# Nanobody mutations at a mixed acidic and apolar site on BioD

This site on the ATP-dependent dethiobiotin synthetase BioD from Puniceicoccales posed a problem of mixed chemistry. Aromatic and aliphatic side chains lay among carboxylates and glycine-rich loops, so a binder had to cover apolar surface without leaving buried polar groups unpaired. All structures and binding outcomes described here were computational predictions, not measurements.

Target sequence: MPTVFITANDTGVGKTWVTTSVARILVRQGATVQVVKPVETGVASGEFGDAELVGAALQERVALQGKVTVHTLHRYALPMAPVESALREGATLDFDELVSELQALPNCDWRIIEGAGGLAVPLSTGETPRDWADFAQAIDADFVALVIEDRLGAINQARLLAHYAKAKSLNAGWWLNQPQPNVPAAVREVNESALADLNFPLWAAQDYCAELPRRLEAPWLMS

Starting nanobody (VHH): QVQLQESGGGLVQAGGSLRLSCAASGYDFDLLVLGWYRQAPGKEREFVAAIFGDVFVSYADSVKGRFTISRDNAKNTVYLQMNSLKPEDTAVYYCAAANLGFQKKRYWGQGTQVTVSS

Backbone model:
């Protein structure tokens, strides 16, 4: 089963918007898509979770209903890192159990997995904690989208993230996502040029809240 | 920038009804996750209801079956119909909005007081 892992340098960079765009492209190509949020933090009982909003957005904006399923494996109300939220709510987040839970989900044409926070956020305790990069390896993710906010400062964040993603041997590519309407075009153009030459291919550049990327070069999304 | 203006709060006897309104401006209303939160004296702000699109709604357990969230896209307005009100519903009610994928970067209204007398 083709598997895409959506991750980032930080929380709040628009991973869920990118997840929605990837799912929309694949559904429009005729695929069934499974959207998974393995761990969600900072979501009170009754609030919409990120995976649920992806499902809702696609049913409102895509003619092909019934092609998207959504799963949230663990949900914590406290707005903290996954391990800490679980601990404070009387639960234990177990990395190997999380991998097993994901792998037990039903088959579909594509699985899209959205991480919580950035790539190096821990998912276990102990002397050598495992993180989302280790999770992407353990599930053998076919593609890892590295979401970076398309703004001043993006190049620093991308260089740091690239070093870690390369050390983990991830099959990754950049997804630049404009975080607000007023990012100067010159900044965005420089970011695109710089990231295209930075260890991984540039798969997409997406304007603020655009339904689809302005620039889409991910081979696995091209039909 | 999204701007939110609540109205419709007031004093009501237990068992009564109120309808809150929230007019939204400044962004594409169709792209927003809209909701209501409330804060009682001495308590933290809590979730009440949310709506995305025309049909995707969610409610806190404490209000399910009594409150109804709805929206009017032509007026860029979200509503909270509150029926069978109880004294424990007394709070300042806040309208909230967020873009899809940026839910933790919510925009807030100034709030409207709802007081339910016993």
């Amino acid at each position: 089963m083709p598997t895409v892992f959506i991750t980032a340098n930080d929380t709040g960079v628009g991973k869920t918007w990118v997840t929605t765009s990837v799912a929309r492209i694949l559904v429009r190509q005729g695929a069934t898509v499974q959207v998974v949020k393995p761990v969600e933090t900072g979501v009170a009982s009754g609030e919409f979770g990120d995976a649920e909003l992806v499902g809702a957005a696609l049913q409102e904006r895509v003619a092909l209903q019934g092609k998207v399923t959504v799963h949230t494996l663990h949900r914590y109300a406290l707005p903290m890192a996954p391990v800490e939220s679980a601990l404070r709510e009387g639960a234990t987040l177990d990395f190997d159990e999380l991998v097993s839970e994901l792998q037990a989900l039903p088959n579909c044409d594509w699985r899209i997995i959205e991480g919580a926070g950035g790539l190096a956020v821990p998912l276990s305790t102990g002397e050598t904690p495992r993180d989302w990069a280790d999770f992407a390896q353990a599930i053998d993710a076919d593609f890892v989208a590295l979401v970076i906010e398309d703004r001043l400062g993006a190049i620093n964040q991308a260089r740091l993230l690239a070093h870690y993603a390369k050390a983990k041997s991830l099959n990754a590519g950049w997804w630049l996502n404009q975080p607000q309407p007023n990012v100067p075009a010159a900044v965005r153009e420089v970011n695109e040029s710089a990231l295209a030459d930075l260890n991984f291919p540039l798969w997409a550049a997406q304007d603020y809240c655009a339904e689809l990327p302005r620039r889409l070069e991910a081979p696995w999304l091209m039909s | 920038q999204v701007q939110l203006q609540e109205s419709g709060g007031g004093l009501v006897q237990a068992g009564g009804s109120l309808r809150l309104s929230c007019a939204a401006s400044g962004y594409d209303f169709d792209l927003l996750v809209l909701g209501w939160y409330r804060q009682a004296p001495g308590k933290e702000r809590e979730f009440v209801a949310a709506i995305f699109g025309d049909v995707f709604v969610s409610y806190a357990d404490s209000v399910k079956g009594r409150f109804t969230i709805s929206r009017d896209n032509a007026k860029n307005t979200v509503y909270l119909q509150m029926n069978s009100l109880k004294p424990e519903d007394t709070a300042v009610y806040y309208c909230a909005a967020a873009n899809l994928g940026f839910q933790k970067k919510r925009y807030w209204g100034q709030g409207t007081q709802v007081t339910v007398s016993s």

Numbering is sequential along each chain rather than by an antibody scheme. Residues belong to the nanobody unless assigned to the target. Each round mutated the parent, the best design so far, and was compared with it.

## CDR2 and the target's G46–E60 segment

In round 1, A50K/S58N/R106L was predicted to be strongly detrimental. In the parent, A50 and S58 lay against target F48, S58 hydrogen-bonded to the target G46 backbone, and R106 formed a salt bridge with target E47. The variant could not be placed reliably. Crowding by lysine and loss of the charge pair were both plausible causes.

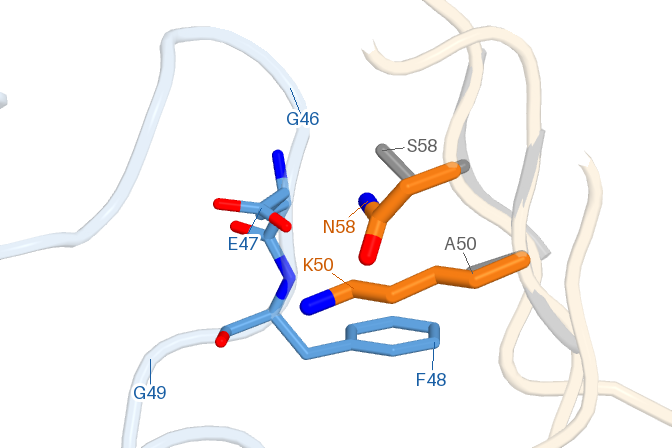
S58N and A50K overlaid on the parent's pose near target G46, E47 and F48, with old side chains gray, new ones orange and target residues blue. The close-ups each come from a single predicted structure, whose polar contacts are dashed; the text goes by what most predictions agree on, which may be fewer bonds.

In round 2, the computed affinity of Y27M/V57L/F102L fell far below the parent's. Y27 and V57 had only grazed target Y208 and F48, respectively, whereas F102 had rested on target G14. Losing a flat ring against that glycine may have mattered, but no dependable complex emerged to show it.

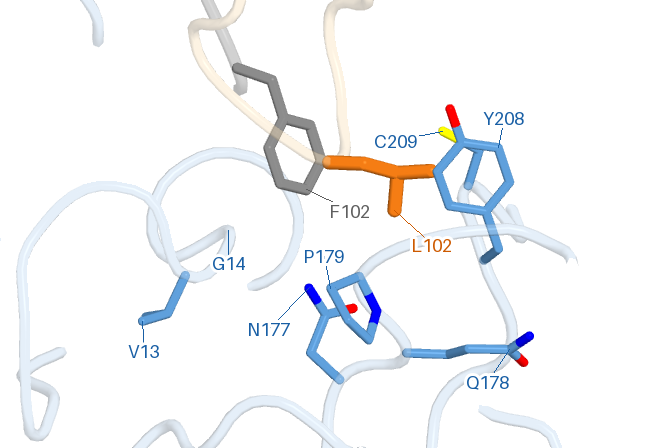
F102L overlaid on the parent's pose near target V13, G14 and P179.

Round 3's Y27S/F52L/G101A amounted to a large predicted loss, again with an uncertain binding mode. F52 had covered target L53, A56 and A57, and G101 had lightly touched target G14, T16 and W17. Leucine may have covered the helix less well than the ring, although the three mutations could not be separated.

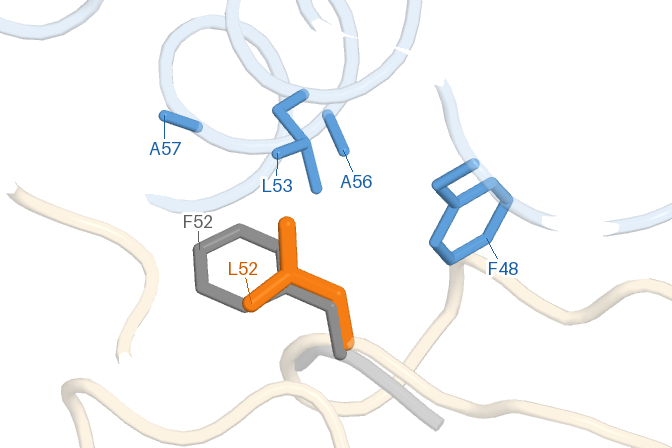
F52L beside target F48, L53, A56 and A57.

For A50W/F52W/F56S in round 4, binding was expected to fall sharply. The parent residues had together covered target F48 and the adjacent helix, with F56 reaching target A56, Q59 and E60. No credible pose was found. The tryptophans may have overfilled this surface while serine removed apolar contact.

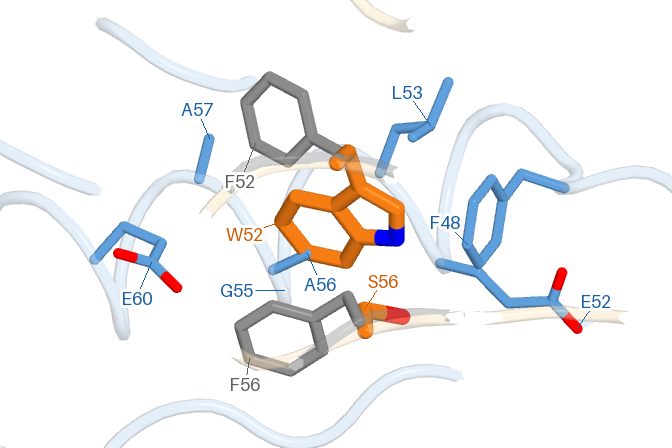
F52W and F56S overlaid on the parent's pose near target F48, L53, A56 and E60.

## CDR3 and the rim around target E60

Round 5's D54E/F102R/Q103G/K104G was computed to be detrimental. R102 lay on target P179 and Y208 instead of G14, and E54 kept only slight contact with target E60. The glycines gave up hydrogen bonds from Q103 to target F48 and D50 and from K104 to target T41, which probably contributed.

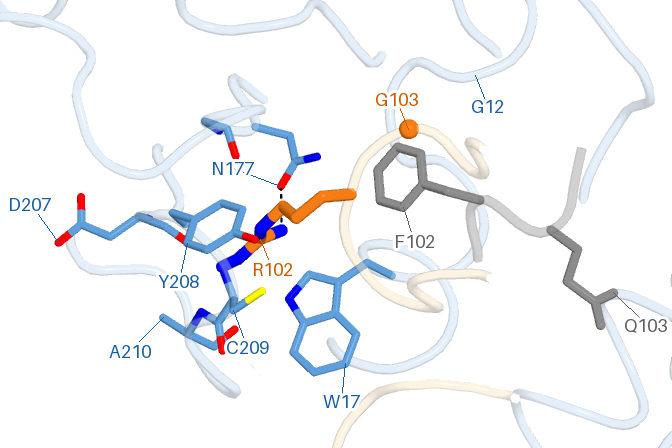
F102R and Q103G near target G12, W17 and Y208, with the parent overlaid on the new pose.

In silico, the affinity of round 6's F56L/V57L/F102H was on par with that of the parent, which was retained. L56 kept target F48 and A56 but gave up Q59 and E60, and L57 remained marginal. H102 met target P179 and hydrogen-bonded to the target G12 backbone as K105 lost its own bond there, suggesting an even exchange.

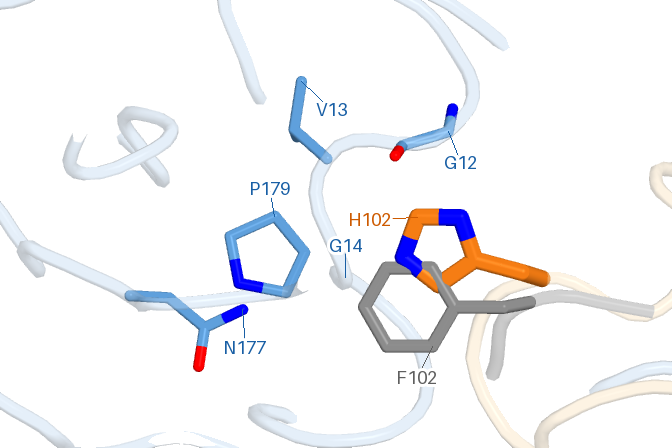
F102H beside target G12, G14 and P179.

In round 7, D28T/D54G/L100I represented a predicted gain and became the parent. G54 preserved the backbone hydrogen bond to target E60 while removing a carboxylate close to it, plausibly relieving repulsion. I100 added target T16 to the W17 and L53 contacts that leucine had made. Position 28 made no steady contact before or after, and no mutation could be credited alone.

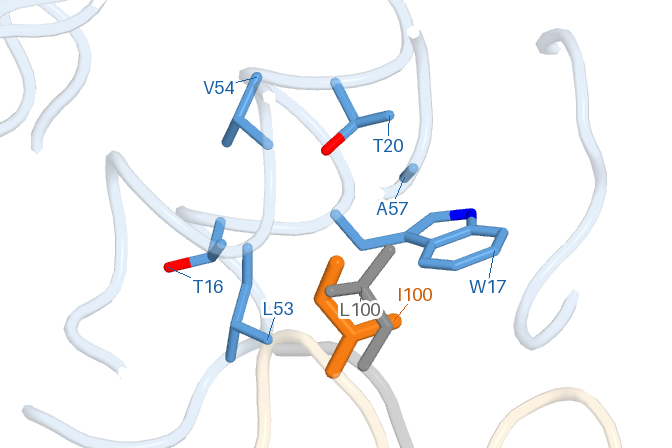
L100I beside target T16, W17 and L53.

For F52I/V57M/G101H/F102Y in round 8, modelled binding dropped steeply. I52 traded target A57 for F48, M57 stayed peripheral, and H101 reached target W17 and C209. Y102 lost the packing on target V13 and G14 that F102 had made in the new parent. Hydrogen bonds from G54 to target E60 and N99 to target Y208 also disappeared, so the new contacts apparently did not repay the losses.

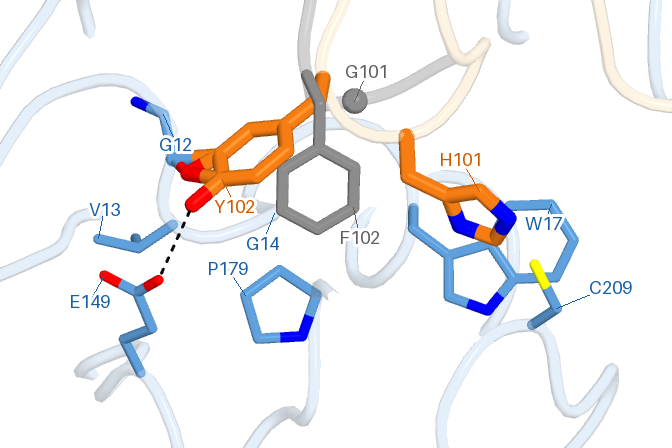
F102Y and G101H near target G12, W17, P179 and C209.

Round 9's Y27K/G53D/G54N was predicted to be severely detrimental and gave no well-defined complex. Y27 had made no steady contact, but both glycines had adjoined target E60. Aspartate probably reintroduced repulsion there, and replacing both glycines may also have strained the turn.

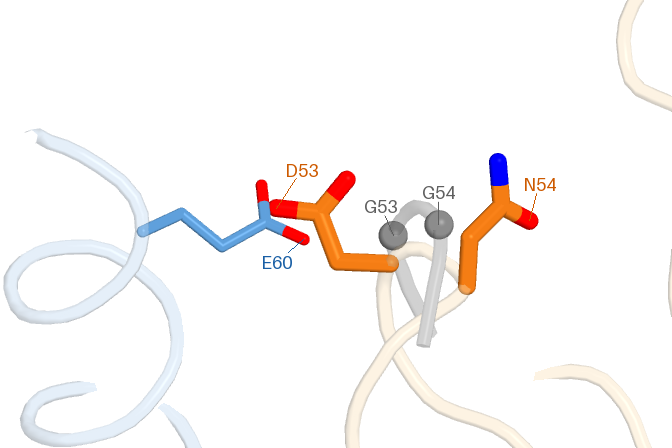
G53D and G54N beside target E60.

The computed affinity of L31N/G101H/Q103Y/K104L declined greatly in round 10. L31 had covered target W17 and C209, and Q103 had hydrogen-bonded to target D50, while G101 and K104 had made only light contact. A polar amide may have suited the target tryptophan poorly, but the variant's placement was too uncertain to tell.

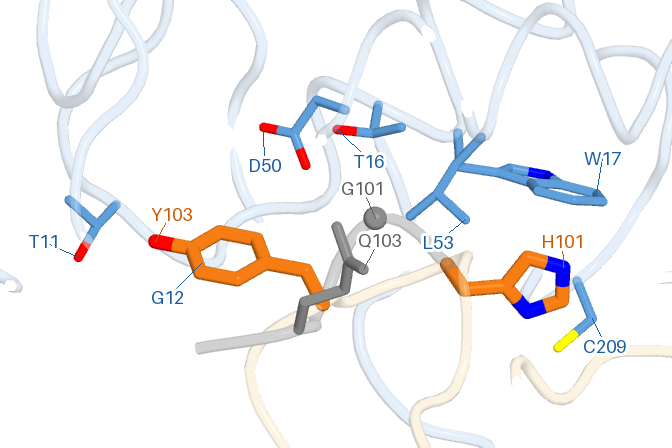
G101H and Q103Y near target W17, D50 and L53.

## The apolar surfaces around target F48 and W17

Round 11's F52L/F56S/F102L/R106Q registered as a large loss in predicted binding. The pose shifted, with L52 leaving target L53 and A57, and S56 touching target F48 instead of A56 and E60. L102 moved from the target G12–G14 loop to Y208, and Q106 could not maintain the salt bridge to target E47. Removing three rings and a charge together probably left too little to hold the original orientation.

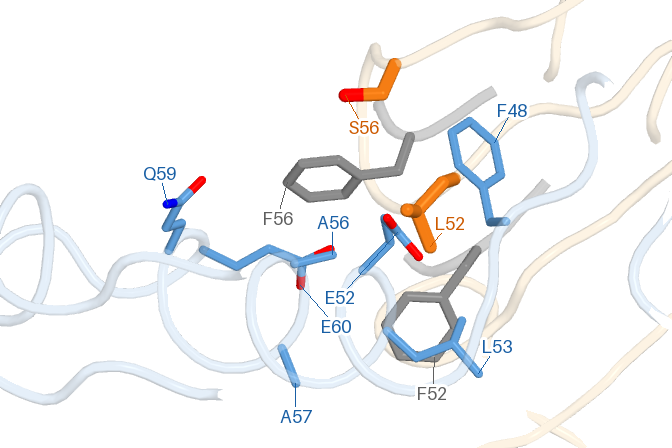
F52L and F56S near target F48, E52, L53 and A56.

For L31I/G53Y/F56Y/N99S in round 12, binding was expected to weaken greatly. I31 kept leucine's partners, Y53 gained packing on target A57 and E60, and Y56 exchanged target E60 for F48 and Q59. However, the shorter S99 lost the hydrogen bond to target Y208, and G54 lost its bond to target E60. The added aromatic surface apparently did not compensate.

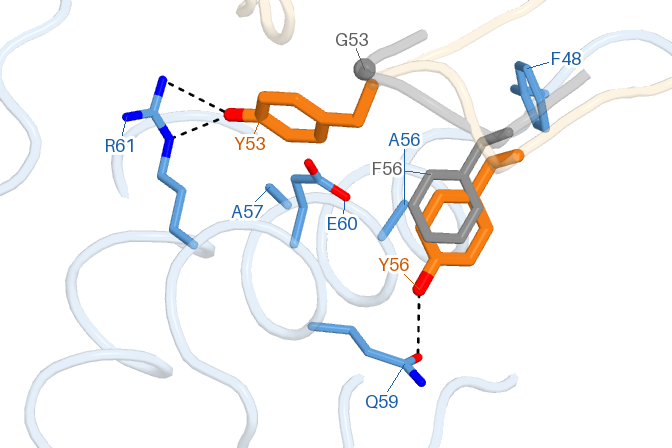
F56Y and G53Y near target F48, A57, Q59 and E60.

In round 13, F56Y/V57Y/N99S/I100V was computed to be strongly detrimental. Y56 traded target E60 for F48, which Y57 merely brushed. S99 again lacked the bond to target Y208, and V100 retained target W17 but lost T16 and L53. Shortening two neighboring CDR3 side chains may have loosened the loop's fit.

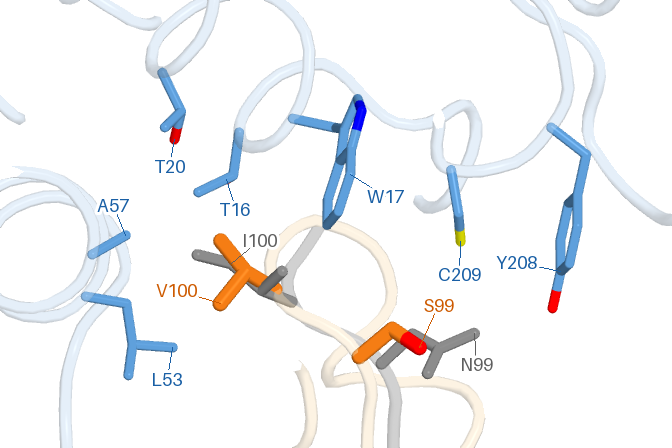
I100V and N99S near target T16, W17, L53 and Y208.

In silico, the affinity of round 14's Y27L/Y59N/I100L declined relative to the parent. L100 touched the same target residues as isoleucine, and L27 and N59 made only glancing contact. Although K105 lost its packing on target G12, the contacts offered no clear explanation.

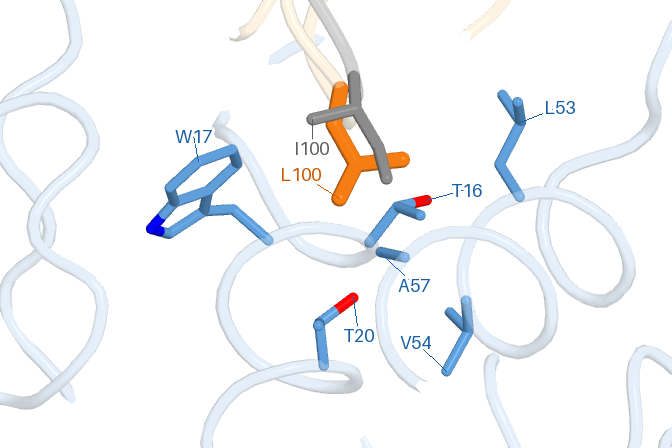
I100L beside target T16, W17 and L53.

Round 15's V33L/F52V/G101Y/F102W amounted to a predicted loss. Y101 and W102 both reached target W17, but L31 lost contact with it. L33 and V52 left the target helix around L53 for F48, and the G54 and N99 hydrogen bonds disappeared. The larger CDR3 rings seemed to gain less than was surrendered elsewhere.

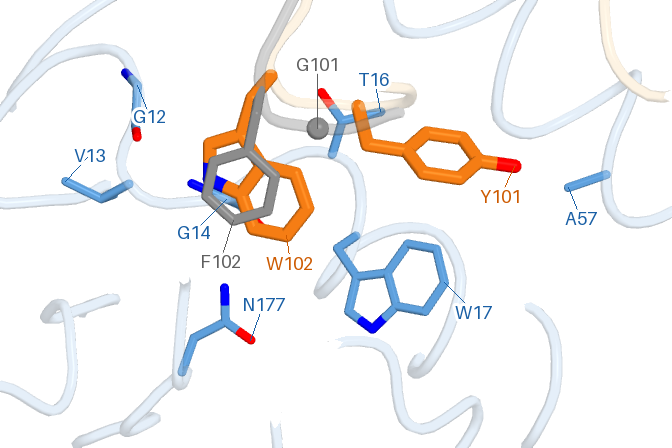
F102W and G101Y near target G12, V13, G14 and W17.

For L31Y/G53L/F56L/G101L in round 16, binding was expected to rise sharply, and the variant became the parent. Where glycine had made only light contact, L101 packed against target T16 and W17 and formed a backbone-to-backbone hydrogen bond with the latter. Y31 kept target W17 and C209, the nanobody's L53 reached target A57, and L56 covered target F48, E52 and A56.

The pose shifted, bringing V33 and F52 onto target F48 and F102 onto target W17, while G54 lost its bond to target E60. Better burial of both target aromatics plausibly explained the gain. Leucine may have fitted position 101 better than alanine, histidine or tyrosine, but each had been accompanied by other mutations.

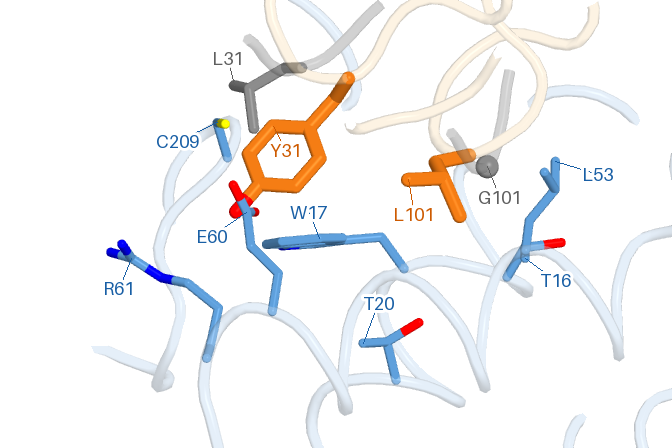
G101L and L31Y near target T16, W17 and C209.

Round 17's I51K/F52V/I100V/F102R was predicted to be strongly detrimental. K51 made no steady contact, V52 lost target A56, and V100 kept target L53. R102 retained the ring's packing partners and hydrogen-bonded to target Y208, but lost the backbone bond to target G14. V33 and A50 also left target F48, suggesting that thinner packing outweighed new polar contacts, including a salt bridge from K104 to target E40.

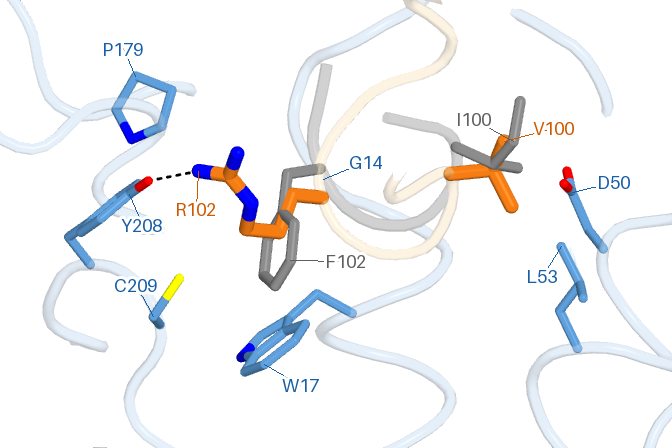
F102R and I100V near target G14, W17, L53 and Y208.

## The whole interface

The best design was the round 16 variant, which carried D28T/D54G/L100I and L31Y/G53L/F56L/G101L. Its interface was modelled with confidence, and its predicted binding was far better than that of the starting nanobody.

Final sequence: QVQLQESGGGLVQAGGSLRLSCAASGYTFDYLVLGWYRQAPGKEREFVAAIFLGVLVSYADSVKGRFTISRDNAKNTVYLQMNSLKPEDTAVYYCAAANILFQKKRYWGQGTQVTVSS

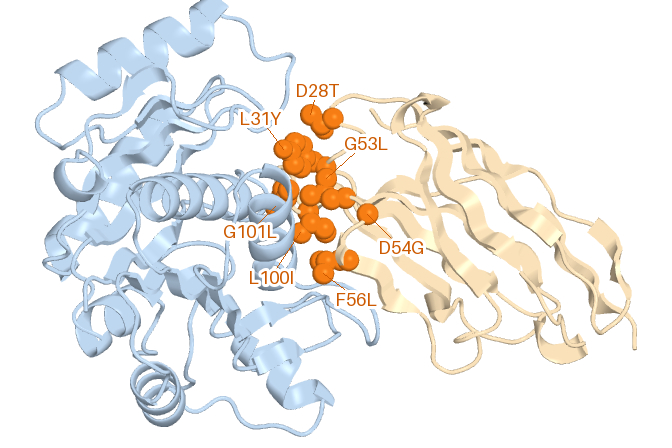
The final complex, with the target pale blue, the nanobody pale orange and side chains that differ from the start as orange spheres.

The predictions favored apolar coverage of two target aromatics. Target W17 was surrounded by a tyrosine at 31, a leucine at 101 and a phenylalanine at 102, the latter two also making backbone hydrogen bonds to target W17 and G14, respectively. Target F48 and the adjacent helix were covered by small side chains at 33 and 50, phenylalanine at 52, and leucine or isoleucine at 53, 56 and 100. Polar partners completed the interface: Y37 and R106 for target E47, S58 for the target G46 backbone, K104 for target D50, and Q103 for target Q180.

The predictions disfavored every variant that replaced F52, removed R106 or shortened position 100 to valine. They also argued against acids at 53 or 54, near target E60, and against serine or tyrosine at 56. Because mutations always came in groups, these preferences remained inferences. Overall, they favored keeping F52 and the charge pair with target E47 while adding aliphatic packing around target W17 and along the helix bearing target A57.